The starting design was a 126-residue nanobody directed at a DUF600 domain-containing protein from Pseudomonadota.

Target sequence: MTPEIEALYPEIGQELLNALPSDFRQAWATAELLDDVSGTEVFYQTQQNEYFHIYDGLDDLDDLIFNLREQFKSLKQDVWSTITVWLNEEGRFSIDFGYEDVSDLGTAGARRKDWIKKNIGEHAKINYE

Starting nanobody: QVQLQESGGGLVQAGGSLRLSCAASGNISSIITMGWYRQAPGKERELVASIFTFGLKFYADSVKGRFTISRDNAKNTVYLQMNSLKPEDTAVYYCAAIRPVRRGNTVTLGEDPDYWGQGTQVTVSS

This is the structural model for those sequences.
Amino acid sequence: MTPEIEALYPEIGQELLNALPSDFRQAWATAELLDDVSGTEVFYQTQQNEYFHIYDGLDDLDDLIFNLREQFKSLKQDVWSTITVWLNEEGRFSIDFGYEDVSDLGTAGARRKDWIKKNIGEHAKINYE
Amino acid sequence: QVQLQESGGGLVQAGGSLRLSCAASGNISSIITMGWYRQAPGKERELVASIFTFGLKFYADSVKGRFTISRDNAKNTVYLQMNSLKPEDTAVYYCAAIRPVRRGNTVTLGEDPDYWGQGTQVTVSS
């Protein structure tokens, strides 16, 4: 990893945390990227084990994720198409990169459902606003 | 290459307070977490408190309500305010820092700190 890429990880963590309530237990930011940045979404779990979804107001986080991918492209390294950022209340942090084809917008709903099943759980009750 | 410089240790009476400081320098842009560990004679080093660069804090149960971790981003300095000190808090206190580690398609925090300070002695007399 280069210094430029490594410096973006804490900035992404900061912007994810900025979107969360103070009582969160864990949270995810996920995005699918093509030539242009696609929408970034956030999911979080509260201390009451309720799950919530955020879609709006994530411009700064979306910009950081886009910039991270531009850094990978400039190095002719792995050009990922999906990203999942995870953060919990105990200070654990991870980023997972994926390479699946996200160009078919007609299947975006199915991909989102599969992402939720993999990362949160098939039977999670998510409060969409 | 990150350098961590602790200060503020010393001798204090039980019930007293001390404030530890840890200044980070060098290639610090990749550091996600800084924190304080302590080691009493004959015991393993244990995490006392940690703080993410983005402000999330963690405290060991034995110090909750008595110790406060904080960060001055402009100075790249982390503080540990230790109040209501007990003889059991006697230990060498180490500043530590953790950076991200990439393995395959995943980036995580390391399990162990990547960088350590030299340690500062805190002694609490009864």

Residues are numbered sequentially along each chain, not by an antibody scheme. All structures and changes in binding described here were predicted, not measured.

The nanobody's CDR3 ran alongside a target strand, with Asn105, Val107 and Leu109 making backbone hydrogen bonds to the target's Phe97, Ile95 and Phe93. CDR1 rested on a target helix at Glu6 and Pro10, while CDR2 reached further along that helix and across to the target's Leu87 and Gly91. Each step modified the best design so far, called the incumbent.

## Step 1: Ser30Phe

Ser30, in CDR1, lay against the target's Glu6. Replacing it with phenylalanine left predicted affinity about the same. The ring met the same glutamate and found no further partner, so its bulk apparently added little. Ser30 stayed.

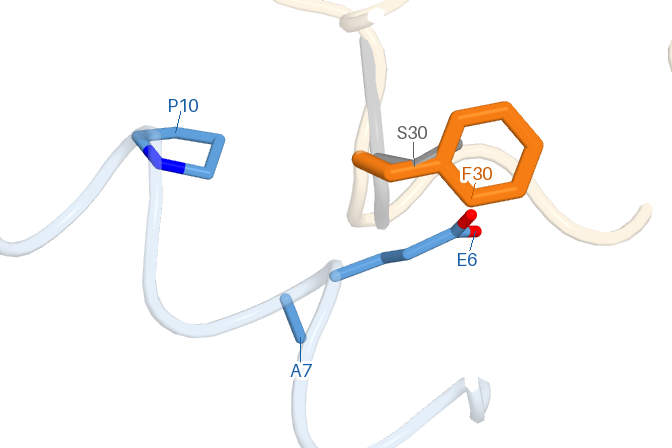
Ser30Phe near target Glu6, Ala7 and Pro10, with the old side chain gray, the new one orange and target residues blue. Each close-up shows one of several predicted models, with close polar atoms joined by dashes; the text follows the consensus of the predictions, so the two can differ.

## Step 2: Arg102Ser

Arg102, in CDR3, touched the target's Met1. Serine here left modelled binding essentially as it was. The short side chain made no lasting contact, which suggests that the methionine contact had been worth little. The incumbent was kept.

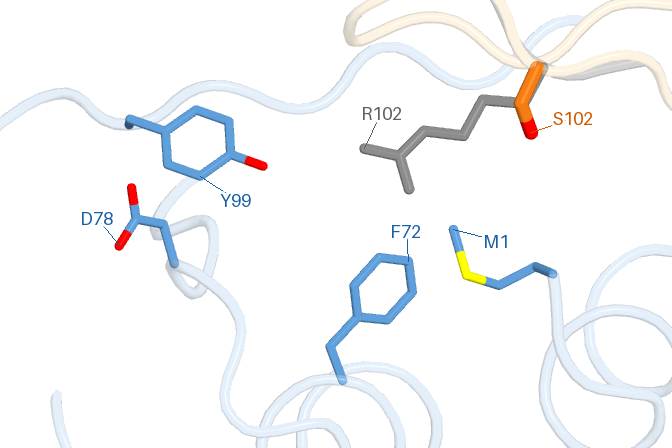
Arg102Ser with target Met1, Phe72, Asp78 and Tyr99.

## Step 3: Asn105Arg

Asn105, in CDR3, made a backbone hydrogen bond to target Phe97 and packed against both Phe97 and Tyr99. With arginine, the nanobody was predicted to bind less tightly. The hydrogen bond and the Tyr99 contact survived, but packing against Phe97 did not. The compact amide probably fitted this spot better, and it was retained.

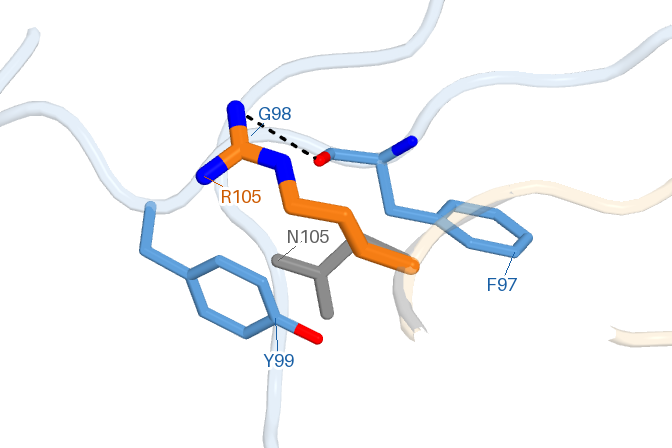
Asn105Arg beside target Phe97, Gly98 and Tyr99.

## Step 4: Phe54Asn

Phe54, in CDR2, covered the target's Gly13, Gln14, Leu17 and Leu87. The asparagine variant was predicted to bind better and became the incumbent.

Asn54 lay against target Pro10 and hydrogen-bonded to its backbone. Its neighbors adjusted: binder Ile32, Leu56 and Phe58 gained contacts with Glu6, Gln14 and Leu17 respectively, while Ser30, Ile32 and Thr108 lost their packing on Glu6, Phe93 and Ser94. The new bond and this resettling together may have outweighed the loss of the ring.

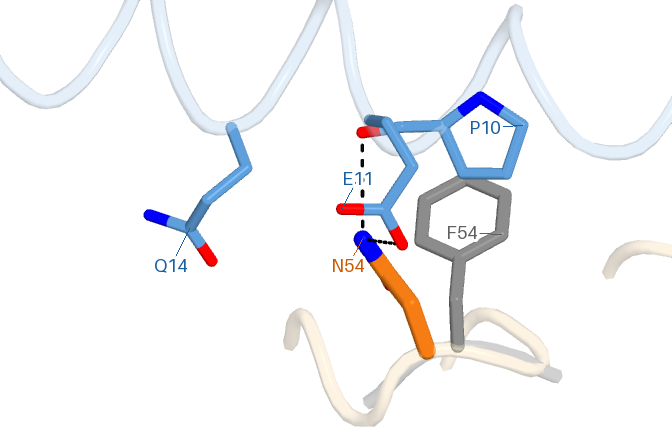
Phe54Asn with target Pro10, Glu11 and Gln14, the old binder laid onto the new pose.

## Step 5: Ile32Gln/Thr53Tyr/Leu109Ile

Ile32 contacted target Glu6 and Pro10, Thr53 grazed Pro10, and Leu109 packed and paired its backbone with target Phe93. Together, the replacements appeared to compromise predicted binding severely. No reliable pose emerged, so contacts could not explain the result or assign it to one replacement. The variant was set aside.

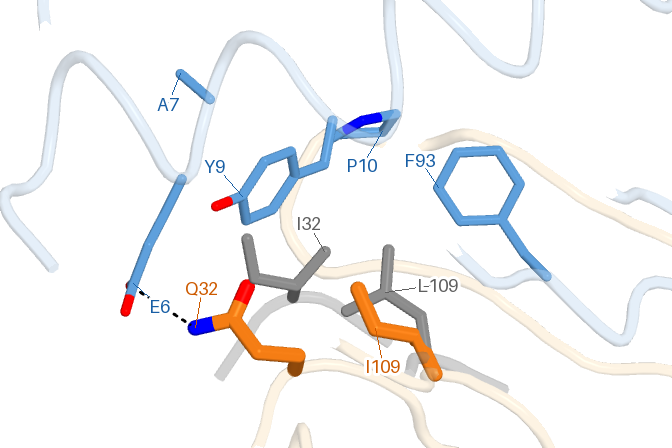
Leu109Ile and Ile32Gln with target Glu6, Tyr9, Pro10 and Phe93.

## Step 6: Ser30Ile/Phe58Trp/Glu111Gly

Ser30 now only brushed target Glu6. Phe58 lay against target Leu17, Glu90 and Gly91, and Glu111 formed a salt bridge with target Arg92. The variant's estimated affinity was far below the incumbent's, and it was discarded. Its placement on the target was uncertain. Glycine cannot form the salt bridge and tryptophan needs more room, but neither effect was isolated.

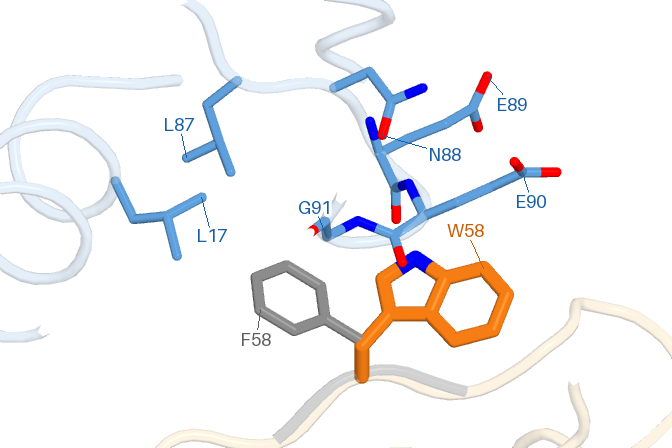
Phe58Trp near target Leu17, Glu90 and Gly91, the variant laid onto the earlier design's pose.

## Step 7: Ser29Phe/Phe52Leu/Asn54Phe

Ser29, in CDR1, had no stable partner, while Phe52 and Asn54 both touched target Pro10, the latter also through its hydrogen bond. This combination raised predicted affinity and became the incumbent.

Phe29 reached target Pro3, Leu52 settled on Gly91, and the restored Phe54 spanned Pro10, Gly13, Gln14, Leu17 and Leu87. Binder Leu56 traded Gln14 for Phe24 and Leu87, and Phe58 left Leu17. A smaller residue at 52 may have let the ring at 54 seat better, although the credit belongs to the set.

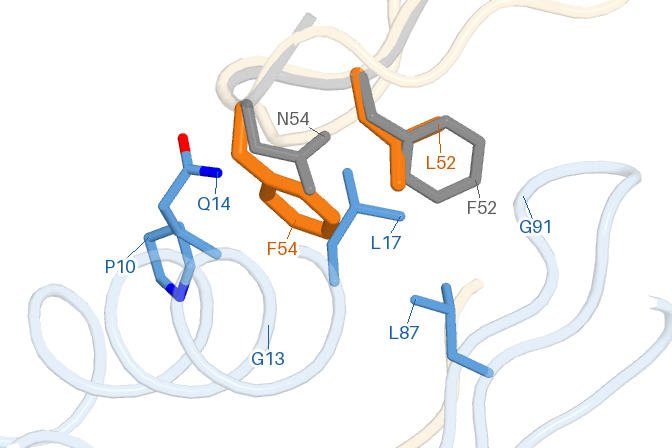
Asn54Phe and Phe52Leu with target Pro10, Gln14, Leu17, Leu87 and Gly91, the old binder laid onto the new pose.

## Step 8: Leu52Ala

Leu52 rested on target Gly91. Shortening it to alanine greatly weakened modelled binding. Ala52 had no persistent contact, and although binder Leu56 picked up Gly91 and Arg99 gained a salt bridge to target Glu6, these did not compensate. Glycine has no side chain, so the binder probably must supply the bulk here. Leu52 stayed.

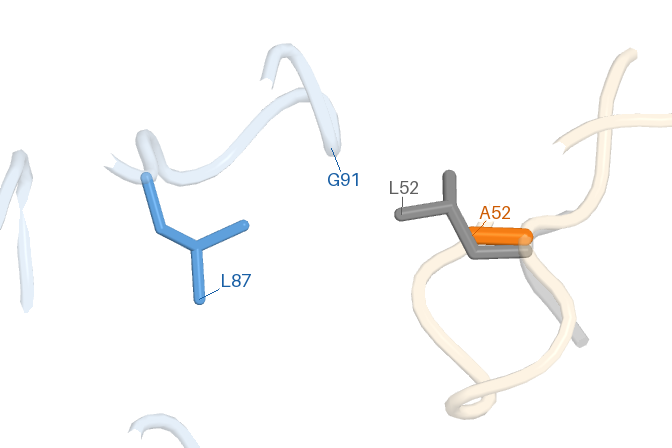
Leu52Ala opposite target Leu87 and Gly91.

## Step 9: Phe58Leu/Pro100Gln/Val107Ile

Phe58 touched target Glu90. In CDR3, Pro100 and Val107 both lay against target Tyr9, and Val107 also paired with the Ile95 backbone. The variant was predicted to bind much less tightly and was dropped. Yet these contacts persisted, Gln100 added a hydrogen bond to the backbone of target Glu6, and Phe54 reached target Phe93. The contacts do not account for the loss.

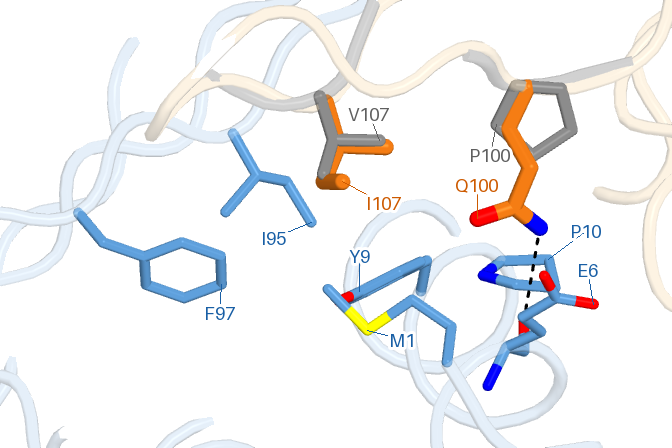
Val107Ile and Pro100Gln with target Glu6, Tyr9, Pro10 and Ile95.

## Step 10: Phe29His/Arg102Tyr/Val107Asn

Phe29 touched target Pro3, Arg102 touched Met1, and Val107 joined Tyr9 and the Ile95 backbone. This variant was also dropped, with far poorer predicted binding.

The pose shifted. Tyr102 took over Tyr9 and Ile95, Asn107 moved to Met1 without its backbone bond, and His29 only grazed Glu6. Contacts formed around target Glu90 and Gly91, but binder Thr106 lost its hydrogen bond to Asp96. Disturbed strand pairing is a plausible cause, though no single replacement can be blamed.

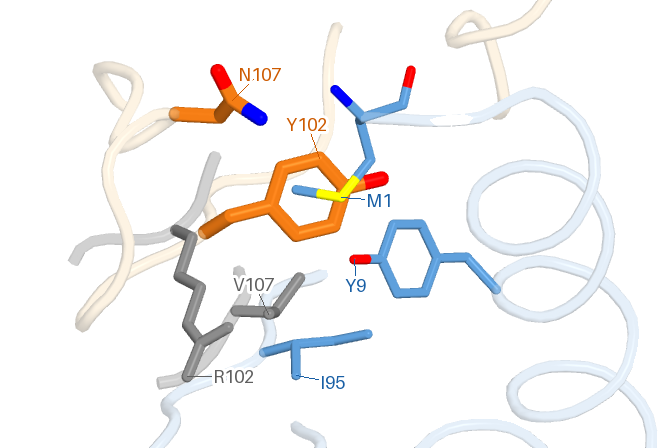
Val107Asn and Arg102Tyr with target Met1, Tyr9 and Ile95, the old binder laid onto the new pose.

## Step 11: Phe54Gln

Phe54 spanned the target helix from Pro10 to Leu17 and touched Leu87. Glutamine appeared roughly neutral for predicted binding, so the incumbent stood.

The backbone of Gln54 hydrogen-bonded to target Gln14, and binder Thr53 also bonded to that residue. These polar contacts may have offset the loss of the ring's packing and of the backbone bond between binder Leu109 and target Phe93.

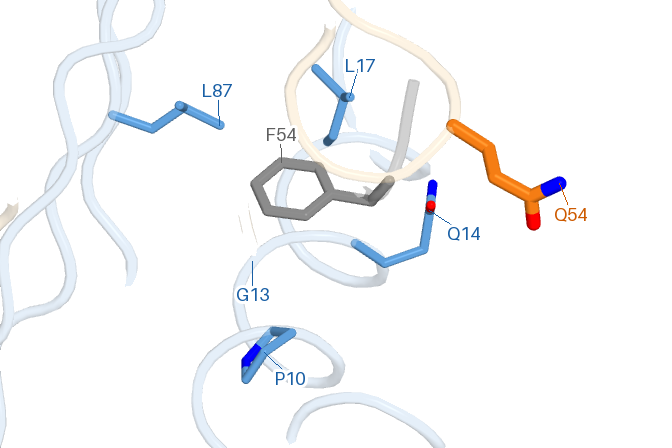
Phe54Gln with target Pro10, Gly13, Gln14, Leu17 and Leu87.

## Step 12: Phe29Ser/Ile32Val/Leu52Phe

Phe29 contacted target Pro3, Ile32 skimmed Tyr9 and Pro10, and Leu52 covered Gly91. The variant's affinity was estimated to be lower than the incumbent's, and it was not kept.

Ser29 lost Pro3, Val32 lay on Pro10, and Phe52 touched Leu87, Gly91 and Phe93. Broader contact at 52 therefore did not ensure a better design. Two of these replacements restored starting residues, so the result supports keeping Phe29 and Leu52 without separating their contributions from that of Ile32.

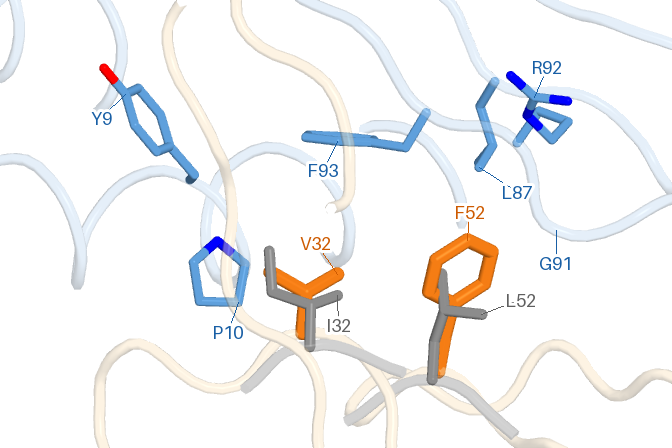
Leu52Phe and Ile32Val with target Pro10, Leu87, Gly91 and Phe93.

## Step 13: Leu52Tyr

Leu52, still on target Gly91, was next changed to tyrosine, which lowered predicted affinity sharply. Tyr52 touched Glu90 and Gly91 and hydrogen-bonded to the Glu90 backbone, but binder Leu56 lost Phe24 and Leu87, and Phe29 lost Pro3. The larger side chain probably displaced its neighbors. Taken with the alanine result, this suggests a narrow size preference, and leucine remained.

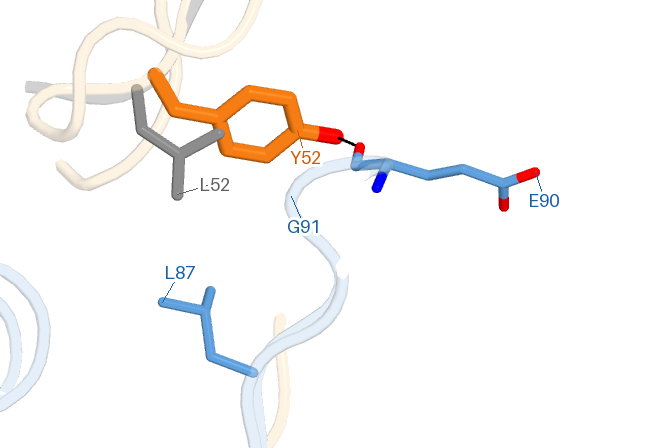
Leu52Tyr beside target Leu87, Glu90 and Gly91.

## Step 14: Phe54Leu

Phe54 lay across the target helix and Leu87. Leucine greatly weakened computed binding and was rejected. It touched only Gln14, while binder Leu56 and Phe29 again lost their contacts with Phe24, Leu87 and Pro3. Leucine seemingly offered neither the ring's coverage nor the hydrogen bonding seen in the asparagine and glutamine variants.

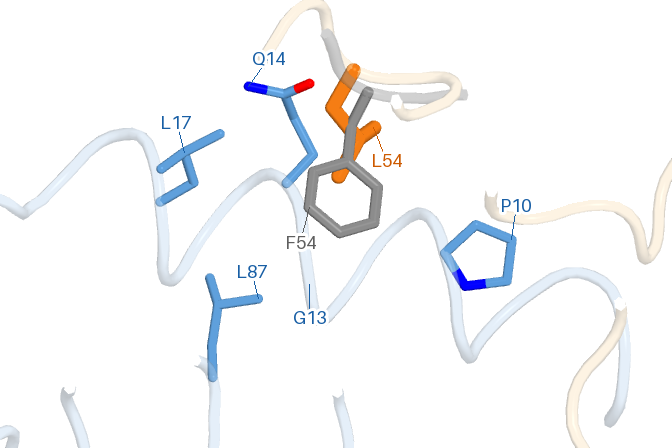
Phe54Leu facing target Pro10, Gly13, Gln14, Leu17 and Leu87.

## Step 15: Phe29Val/Pro100Arg/Glu111Ser

Phe29 touched target Pro3, Pro100 touched Tyr9, and Glu111 paired with Arg92. The variant was predicted to bind far less tightly, and the incumbent was kept. There was no dependable pose to interpret. As in step 6, the salt-bridging glutamate had been removed, which hints at its value without establishing it.

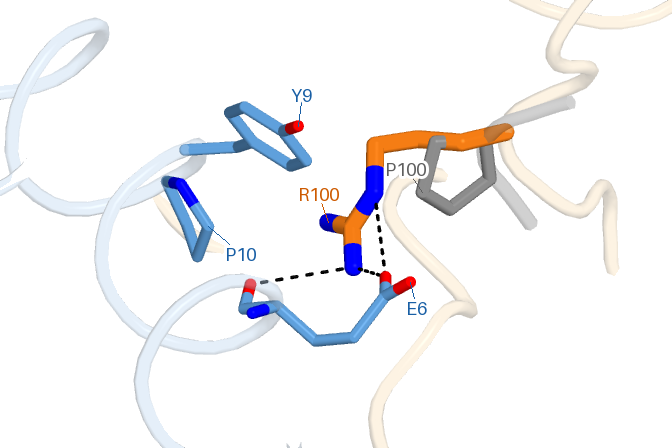
Pro100Arg near target Glu6, Tyr9 and Pro10.

## Step 16: Phe54Tyr/Phe58His/Pro100Asn

Phe54 covered the target helix and Leu87, Phe58 met Glu90, and Pro100 met Tyr9. The variant showed much worse modelled binding and was dropped.

Tyr54 kept the ring's contacts and added a hydrogen bond to the Gly91 backbone. However, His58 had no stable partner, Asn100 only brushed Glu6 and Tyr9, and binder Leu56 left Phe24 and Leu87. The lost packing may have outweighed the added bond.

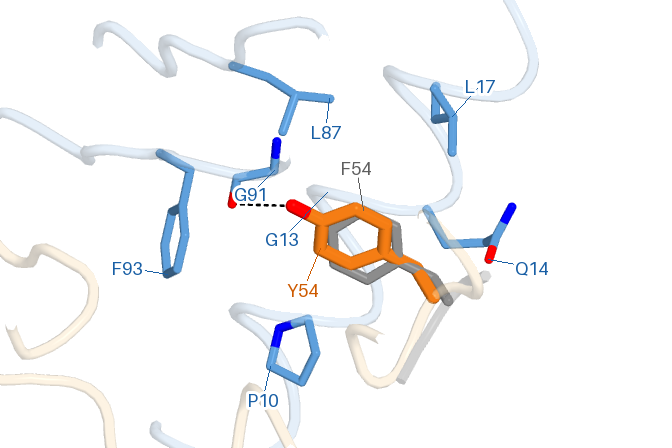
Phe54Tyr with target Pro10, Gln14, Leu17, Leu87 and Gly91.

## Step 17: Ile32Trp/Arg102Ile/Thr108Pro

Ile32 lightly touched target Tyr9 and Pro10, Arg102 contacted Met1, and Thr108 rested on Ser94. The combination appeared to damage predicted binding badly and was not carried forward.

In a shifted pose, Ile102 lay on Tyr9 and Ile95, binder Pro100 lost Tyr9, and neither Trp32 nor Pro108 held a contact. Proline suits extended strands poorly and may have distorted the paired segment, but it was not tested alone.

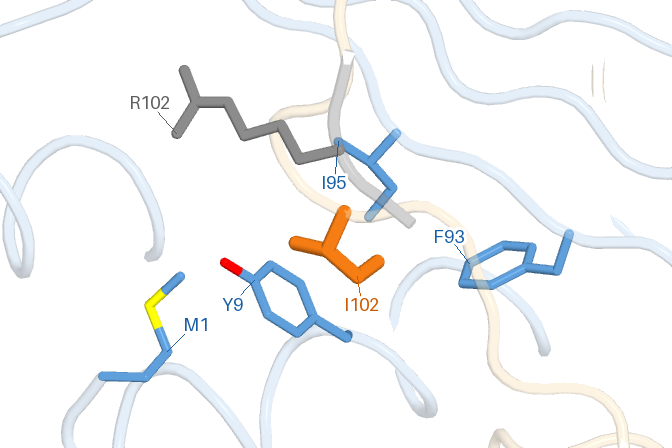
Arg102Ile with target Met1, Tyr9, Phe93 and Ile95, the old binder laid onto the new pose.

## Step 18: Pro100Leu

Pro100 packed against target Tyr9. The leucine variant's estimated affinity was higher than the incumbent's, and it was adopted. Leu100 kept Tyr9 and extended to Phe93, which binder Phe54 now also touched. The longer nonpolar side chain probably filled space between the target's helix and strand that proline could not reach.

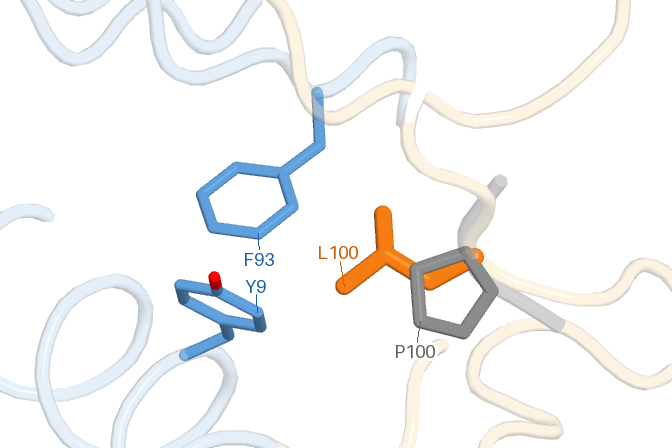
Pro100Leu with target Tyr9 and Phe93.

## The final design and the target's preferences

The best design carried Ser29Phe/Phe52Leu/Pro100Leu. It was predicted to bind far better than the start, with a confidently modelled interface.

Final nanobody: QVQLQESGGGLVQAGGSLRLSCAASGNIFSIITMGWYRQAPGKERELVASILTFGLKFYADSVKGRFTISRDNAKNTVYLQMNSLKPEDTAVYYCAAIRLVRRGNTVTLGEDPDYWGQGTQVTVSS

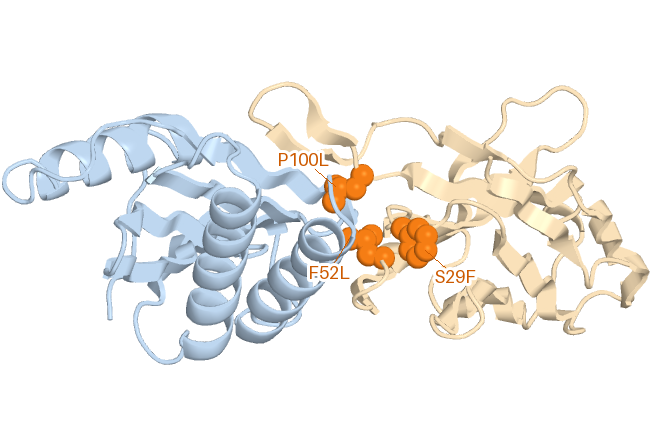
The whole final complex, with the target pale blue, the binder pale orange and side chains that differ from the start as orange spheres.

The predictions favor a binder that pairs with the target's strand and packs the nonpolar surface beside it. Binder positions 105, 107 and 109 supply backbone bonds to target Phe97, Ile95 and Phe93, supported by Thr106 at Asp96 and Glu111 at Arg92. Asparagine is preferred to arginine at 105, and leucine to proline at 100, against target Tyr9 and Phe93.

In CDR2, the predictions favor a medium-sized aliphatic residue at 52, over target Gly91, and phenylalanine at 54 across the helix, with Leu56 against target Leu17, Phe24 and Leu87. Amides are an alternative at 54: glutamine roughly matched the ring, and asparagine beat it when 52 was phenylalanine. Positions 30 and 102 tolerated the single replacements tried, and Phe29 is of uncertain value, since its Pro3 contact was not evident in the final interface.

The predictions argue against alanine or tyrosine at 52, leucine at 54 and, less certainly, disturbing the paired strand or removing Glu111. They also caution against gaining a hydrogen bond at the expense of neighboring packing.